Substitutions in a minibinder against a Hymenobacter DUF3108 domain-containing protein

The target is a DUF3108 domain-containing protein from Hymenobacter.

Target sequence: MRQLWYLALLPLLAVQCRKEEEAAVTPLPAGLQAYAYFLPGTYWIYRDSASGQLDSVWVTSARTWVHSTKDRNRVYGRNEELEVQMASSSSTAKITYTSQRTCIGIPDSSTFSGSDNDIVPCWLIHQHRANDFATASAVVFAYALRVGQPELNGAAYRYRLPQRLSGGRTFEQVVSVTTRDGDLATRAGFLTRYWWAKGLGVVQQRQYRSIGVQTWTLVREHILQ

Starting binder sequence: MTKEEAIKKLYELLEEIEDAKFKVLVSKGFSEEDIKKDPKIVKTLRILNKAKKIVMELIKELK

This is the structural model for those sequences.
Amino acid sequence: MRQLWYLALLPLLAVQCRKEEEAAVTPLPAGLQAYAYFLPGTYWIYRDSASGQLDSVWVTSARTWVHSTKDRNRVYGRNEELEVQMASSSSTAKITYTSQRTCIGIPDSSTFSGSDNDIVPCWLIHQHRANDFATASAVVFAYALRVGQPELNGAAYRYRLPQRLSGGRTFEQVVSVTTRDGDLATRAGFLTRYWWAKGLGVVQQRQYRSIGVQTWTLVREHILQ
Amino acid sequence: MTKEEAIKKLYELLEEIEDAKFKVLVSKGFSEEDIKKDPKIVKTLRILNKAKKIVMELIKELK
């Protein structure tokens, strides 16, 4: 009789302990996912403005998981992260988007009050390009960035465009991001602008090199999200 | 020209100013240290940033 009573209590104590130790999971924002999360079956076709060359980019895998941030004392936060792996017809390099939440541990009350510059980016998208010999990574998107300044990792949110005309098409809710990147083959640095449209991903990319400017514009796409 | 058309053209001008800034930035091989040491480039970027501010103010006024 007494032994059965103990057995009934142990599951309740275990449940209580687990609940107290688990931090709430911050989900990926729907807005971030609309710009940057895509399922296999998705593809984009871009055209080089100078040569007319086509580049097809397609999603090979996509996943989310829960990332935990720990300090010696306790778990400070848990949040969803994303990964989107892609391939290109113009390169043997693998292309991967990964997310990073940057506002973990920021107090509930904003430490950025009252000014036009108070919005701090909470989410970054990194693009990793890799082949057998080299890796290049850059921040290529930021959700809710402060206007006008390079952030950590060299990314800068430039502005929201209500519309952008590109390749004879009008895109809406466009975000422009500028970042620093590196050539996989030569290691030479260059600047890249990305124009992101909600529900479509990158609709235009412009690369600035000392030898010239190269622009890739979206011609056709098939989106699964 | 409508107000909406004027705002659209100002966004296009803003894009051209940004394009010019990035061309200047890469003229020194993407080195921030080398850029900061060249007073002509620094002055050029300062002028382009001022032009950007003026265009942004015009957009704000028309909205």

Every structure and binding outcome here is a computed prediction, and none is measured in an assay.

The first candidate carries Leu14→Gln in helix 1 of the binder. The way I see it, this is a predicted loss for binding relative to the template, meaning the best design so far, which here is the starting sequence. Leu14 lies against the target's Tyr159, and with glutamine the binder has no reliable placement. A polar amide is probably a poor replacement for a hydrocarbon side chain beside that aromatic ring. Leu14 stays.

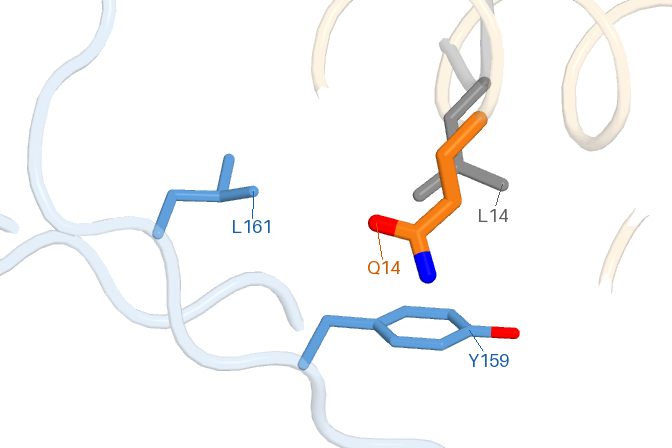
Leu14→Gln near the target's Tyr159 and Leu161, with the old side chain in gray, the new one in orange and target residues in blue. Dashes in these pictures mark polar contacts in a single prediction; the text follows the consensus of the predictions, so the two can differ.

The next candidate has Glu32→Trp, in helix 2. Regarding the target, this variant is predicted to be about as good a binder as the template. Neither the glutamate nor the tryptophan holds a consistent contact with the target, so the large ring seems to find nothing to grip. The substitution is not carried forward.

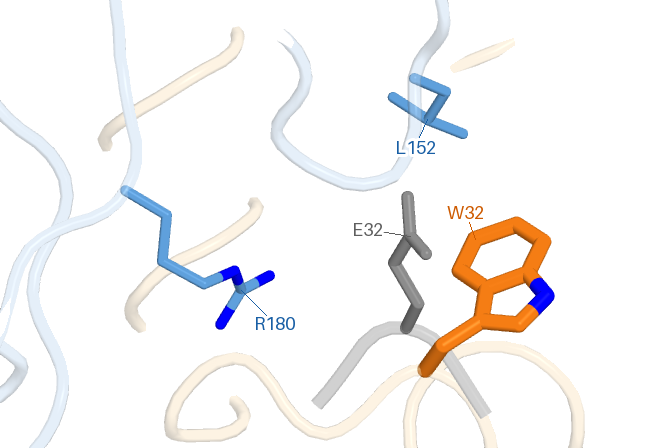
Glu32→Trp, shown with the target's Leu152 and Arg180.

Glu18→Gln and Val26→Pro come together, both in helix 1. Put simply, the pair is expected to make this binder stick less tightly. In the template, Glu18 rests on the target's Tyr159, while Val26 sits against its Leu191, Tyr208 and Arg209. The candidate has no dependable binding position. Proline lacks the backbone NH that a helix uses for hydrogen bonding, which makes it a reasonable suspect, but the lost charge at position 18 may also matter. The effects cannot be separated, and both substitutions are dropped.

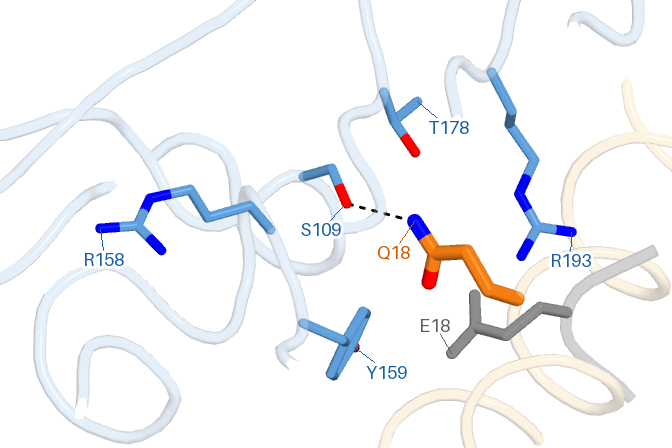
Glu18→Gln, one of the paired substitutions, with the target's Ser109, Arg158, Tyr159, Thr178 and Arg193.

Following Phe22→Asn, in helix 1, the binder is predicted to bind the target far more tightly. Phe22 lies across the target's strand residues Thr178, Leu191, Arg193 and Tyr208, whereas asparagine touches only Leu191 and Tyr208. Elsewhere, the binder's Glu15 gains a backbone hydrogen bond with the target's Arg193, and Met56 in helix 3 reaches the target's Tyr159. My inference is that the phenyl ring is too bulky for this partly polar spot, and that a small amide lets the rest of the binder settle. This candidate becomes the template.

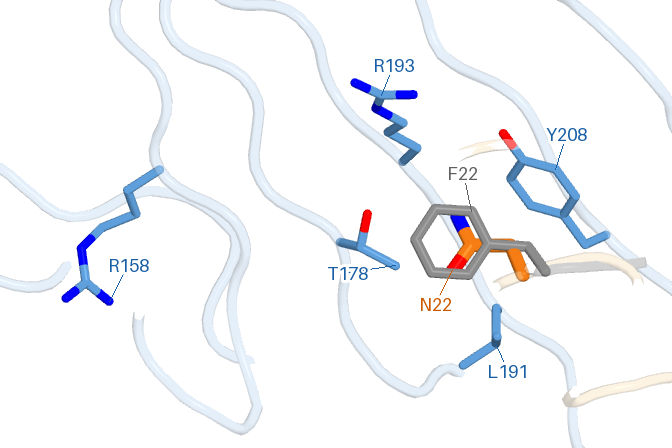
Phe22→Asn among the target's Arg158, Thr178, Leu191, Arg193 and Tyr208.

In the Asp19→Ser variant, changed in helix 1, predicted recognition of the target is much poorer. Asp19 forms a salt bridge with the target's Arg206, and both hydrogen-bonds to and leans on its Tyr208. With serine, no trustworthy complex emerges. A short, neutral hydroxyl cannot pair with arginine as a carboxylate does, which likely accounts for the loss. The template keeps Asp19.

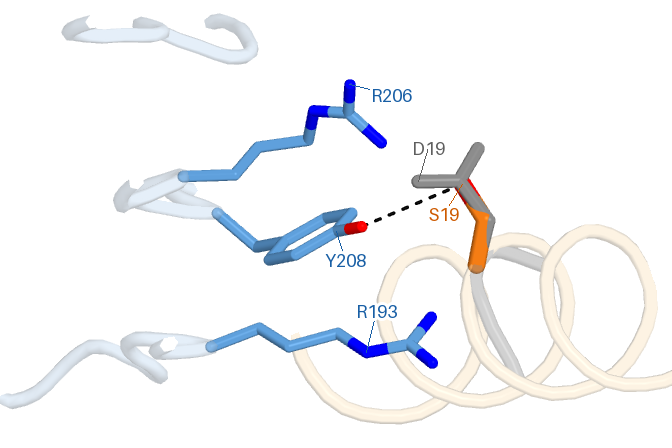
Asp19→Ser with the target's Arg193, Arg206 and Tyr208.

Variant Lys23→Trp, also in helix 1, is annotated as strongly affinity-lowering in the prediction. Lys23 lies along the target's Tyr208, while tryptophan leaves that residue and meets Gly212 and Val213. The new contacts bring no net benefit, perhaps because a broad, rigid indole fits poorly where a flexible chain can adapt. The template is unchanged.

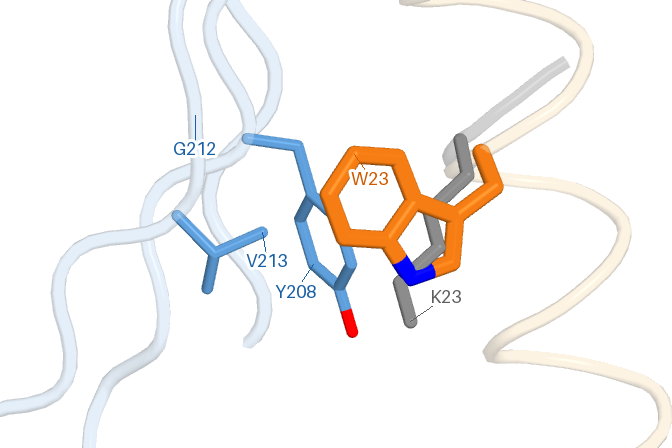
Lys23→Trp beside the target's Tyr208, Gly212 and Val213.

The next candidate carries Glu15→Trp in helix 1. As I see it, this is a large predicted loss for binding. Glu15 makes salt bridges with the target's Arg164 and Arg193, a backbone hydrogen bond with Arg193 and a hydrogen bond with Trp195, and it also touches Leu161. The tryptophan variant cannot be placed with confidence. It probably suffers both from losing the charge that matches the arginines and from forcing a large ring among them. Glu15 stays.

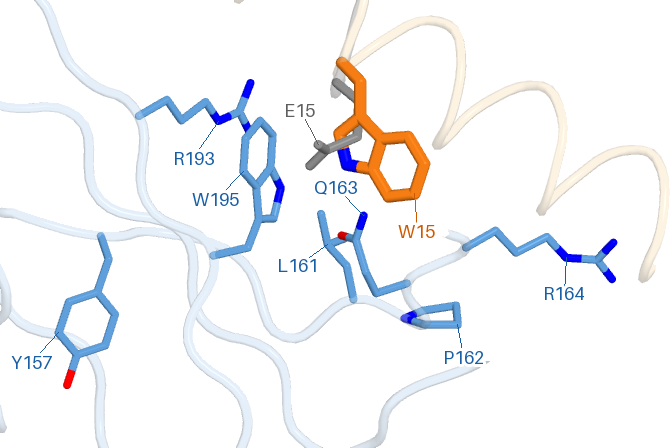
Glu15→Trp with the target's Leu161, Arg164, Arg193, Trp195 and neighboring residues.

Regarding the target, the Asp19→Leu variant is computed to be a far worse binder than the template. Leucine can make neither the aspartate's salt bridge to the target's Arg206 nor its hydrogen bond to Tyr208, and the binder again lacks a reliable placement. A small polar residue and a hydrophobic one both fare badly at this helix 1 position, which points to the negative charge as the feature that matters. Asp19 is retained.

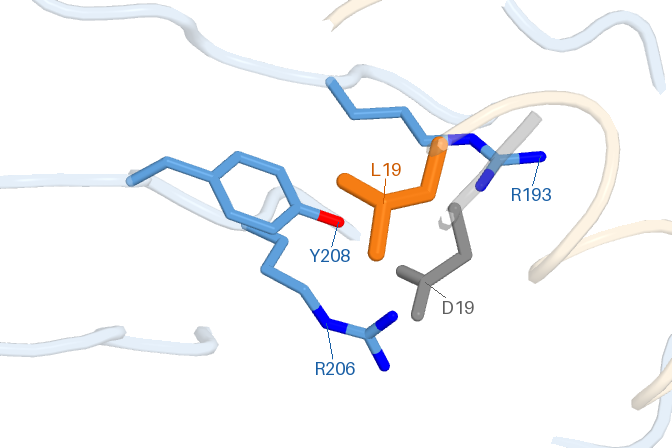
Asp19→Leu with the target's Arg193, Arg206 and Tyr208.

Put simply, Tyr11→Asp in helix 1 is predicted to make this binder stick much less tightly. Tyr11 covers Leu161 and Pro162 in a target loop, and aspartate reaches only Leu161. The binder shifts on the target, so that its Glu15 leaves Leu161 and its Met56 leaves Tyr159. Although arginines lie nearby, this nonpolar patch appears to suit a ring far better than a short acid. The substitution is discarded.

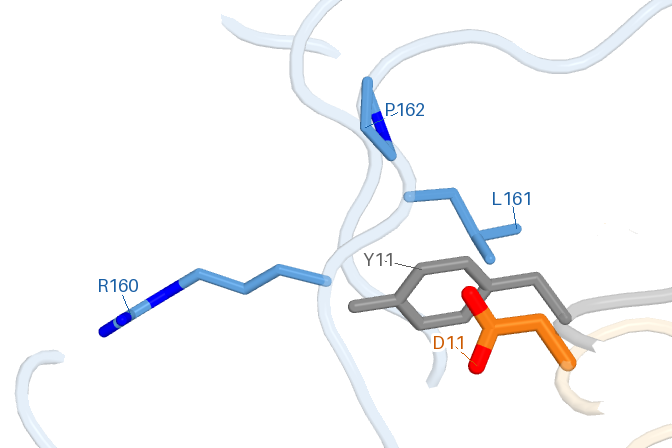
Tyr11→Asp against the target's Arg160, Leu161 and Pro162.

Following Lys23→Ile, the binder is expected to bind about as tightly as the template. Isoleucine keeps the lysine's contact with the target's Tyr208 and adds Val213, while the binder's Met56 loses touch with Tyr159. The positive charge at this helix 1 position therefore seems dispensable, and the earlier trouble with tryptophan looks like a matter of size or shape. With no clear gain, Lys23 stays.

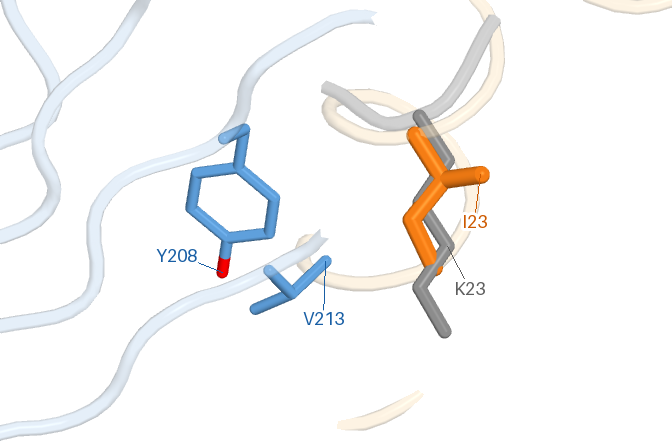
Lys23→Ile beside the target's Tyr208 and Val213.

In the Tyr11→Arg variant, modelled recognition of the target is poorer. Arginine retains the tyrosine's contact with the target's Pro162 but not with Leu161, and the binder moves. Its Leu14 comes off Tyr159, and its Glu15 loses both Leu161 and the backbone hydrogen bond with Arg193. Either charge at position 11 displaces the binder, which suggests that the aromatic ring helps seat this stretch of helix 1. Tyr11 is kept.

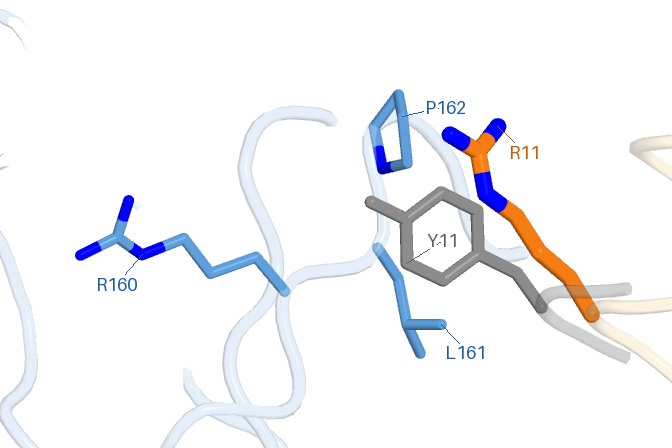
Tyr11→Arg against the target's Arg160, Leu161 and Pro162.

Variant Met56→Leu, in helix 3, is annotated as affinity-enhancing in the prediction. Both side chains rest on the target's Tyr159, so the contacts alone do not explain the gain. Leucine is branched and less flexible than methionine, and may present a steadier hydrophobic surface to the ring. This candidate is the new template.

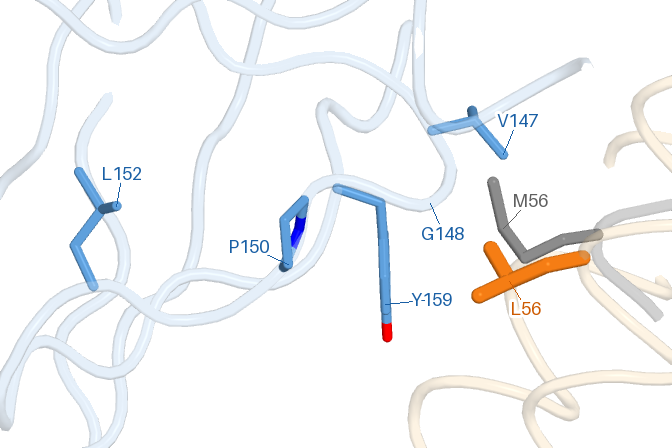
Met56→Leu with the target's Val147, Gly148, Pro150, Leu152 and Tyr159.

The next candidate combines Asp19→Glu and Leu25→Val in helix 1. The way I see it, the pair is a predicted gain for binding. Glutamate preserves the aspartate's interactions with the target's Arg206 and Tyr208, lies more extensively against Arg206, and adds a salt bridge to Arg193. Valine touches the target's Leu191, as leucine does. The binder's Lys52 also picks up Tyr159, while its Lys23 lets go of Tyr208. The longer reach of glutamate is a plausible explanation, but neither substitution is tried alone, so the credit belongs to the pair. Both enter the template.

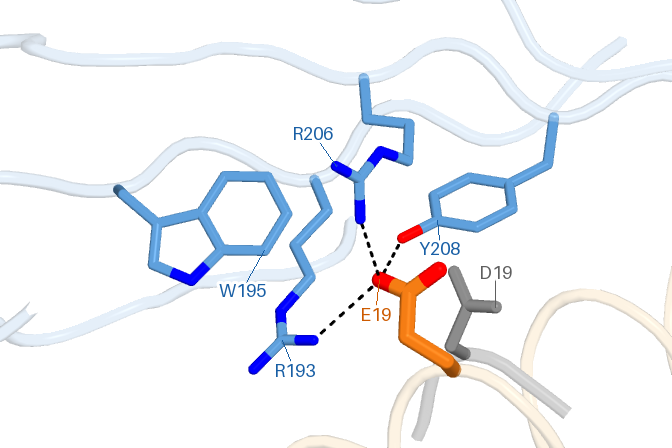
Asp19→Glu, one of the paired substitutions, with the target's Arg193, Trp195, Arg206 and Tyr208.

Regarding the target, the Gly29→Thr variant is predicted to be a worse binder than the template. Position 29 is in the loop after helix 1, and neither residue has a lasting contact with the target, so the interface offers no direct explanation. Glycine may allow a backbone turn that a β-branched threonine resists, and that turn may position the binder's neighboring Phe30. Gly29 stays.

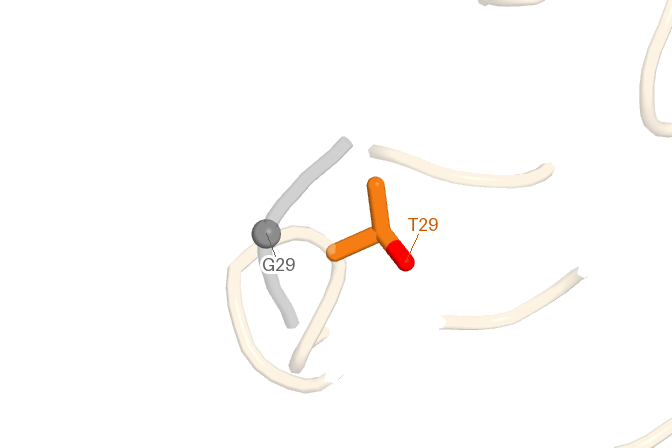
Gly29→Thr, with no target residue close enough to be drawn.

Put simply, Asn22→Phe, which restores the starting residue in helix 1, is expected to make this binder stick far less tightly. In the current template, Asn22 hydrogen-bonds to the target's Thr178 and Tyr208 and nestles against them and Leu191. Phenylalanine touches Thr178, Arg193 and Tyr208 but cannot make those hydrogen bonds. The binder shifts, and its Tyr11, Glu18 and Glu19 lose packing against the target's Tyr159, Arg193 and Arg206, respectively. The exchange favors asparagine in both directions, supporting the idea that this spot suits a small polar group. Asn22 is retained.

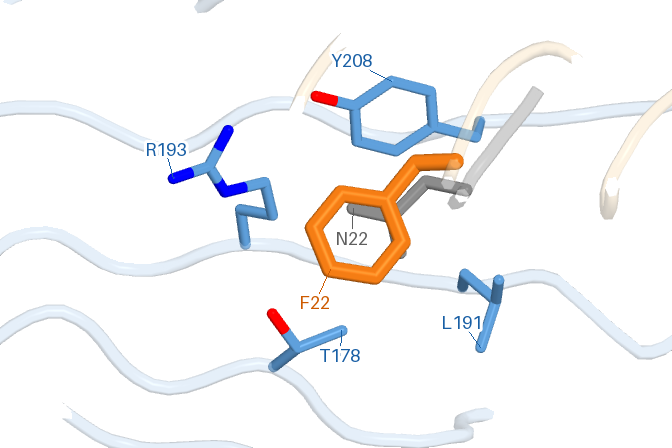
Asn22→Phe among the target's Thr178, Leu191, Arg193 and Tyr208.

Following Val26→Phe in helix 1 together with Lys37→Asn in helix 2, the binder is predicted to bind less tightly. Phenylalanine keeps the valine's contacts with the target's Tyr208 and Arg209 but misses Leu191. Position 37 has no regular contact with the target before or after. Farther along the binder, Tyr11 comes off Tyr159, Glu18 off Arg193, and Glu19 packs no longer against Arg206. The larger ring may wedge the helix out of place, though an indirect effect of Asn37 cannot be excluded. Neither substitution is kept.

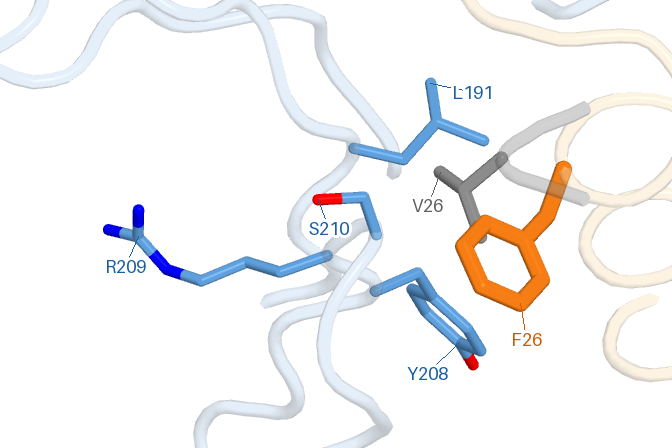
Val26→Phe, one of the paired substitutions, with the target's Leu191, Tyr208, Arg209 and Ser210.

In the Glu18→Lys variant, changed in helix 1, predicted recognition of the target is much poorer. Glu18 now lies against the target's Arg193 and close to the like-charged Asp108. Lysine might seem a good partner for that aspartate, yet the variant has no convincing bound arrangement. Repulsion from Arg193 and the other arginines on this face probably outweighs any attraction to Asp108. The template keeps Glu18.

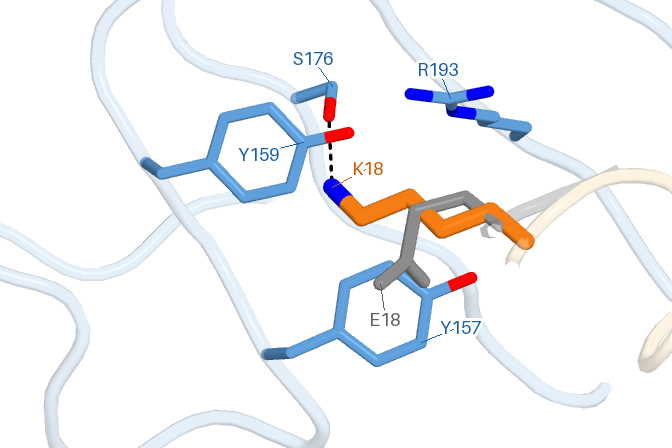
Glu18→Lys with the target's Tyr157, Tyr159, Ser176 and Arg193.

The best design overall carries Asp19→Glu, Phe22→Asn, Leu25→Val and Met56→Leu. It is predicted to bind far better than the starting design, with a confidently modelled interface.

Final binder sequence: MTKEEAIKKLYELLEEIEEAKNKVVVSKGFSEEDIKKDPKIVKTLRILNKAKKIVLELIKELK

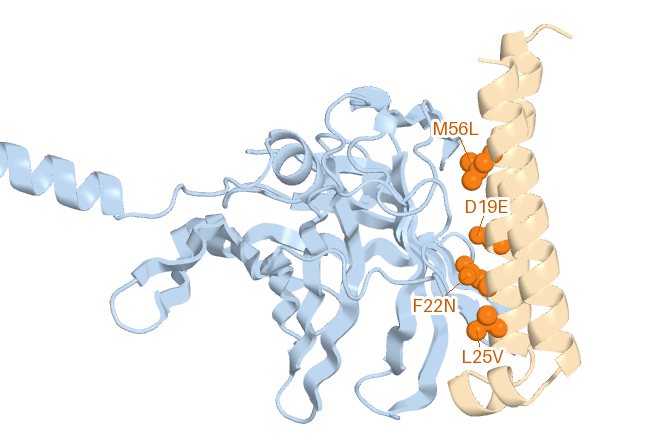
The whole final complex, with the target in pale blue, the binder in pale orange and the side chains that differ from the start as orange spheres.

The predictions favor a binder that lays helix 1 across the target's arginine-rich strands, with acids in the middle and nonpolar groups on either side. The binder's Glu15 pairs with Arg164 and Arg193 and hydrogen-bonds to Tyr159 and Trp195. Glu19 pairs with Arg193 and Arg206 and hydrogen-bonds to Tyr208, and Glu18 lies against Arg193. Position 22 is best served by a small polar amide that can hydrogen-bond to the target's Thr178 and Tyr208.

On one side, the predictions favor an aromatic residue at binder position 11 over the target's Leu161 and Pro162, and leucines at 14 and 56 against Tyr159, which Lys52 also touches. On the other, compact valines at 25 and 26 meet the target's Leu191, although neither is tested alone. The binder's Phe30, never varied, covers Arg180 and the strand from Gly189 to Leu191, and Glu32 forms a salt bridge with Arg180 in the final model. Position 23 accepts lysine or isoleucine.

The predictions disfavor removing the acid at binder positions 15 or 19, a positive charge at 18, either charge at 11, glutamine at 14, large rings at 22 or 23, and threonine in place of the loop glycine at 29. Proline and phenylalanine at 26 are also suspect, though each is seen only alongside another substitution.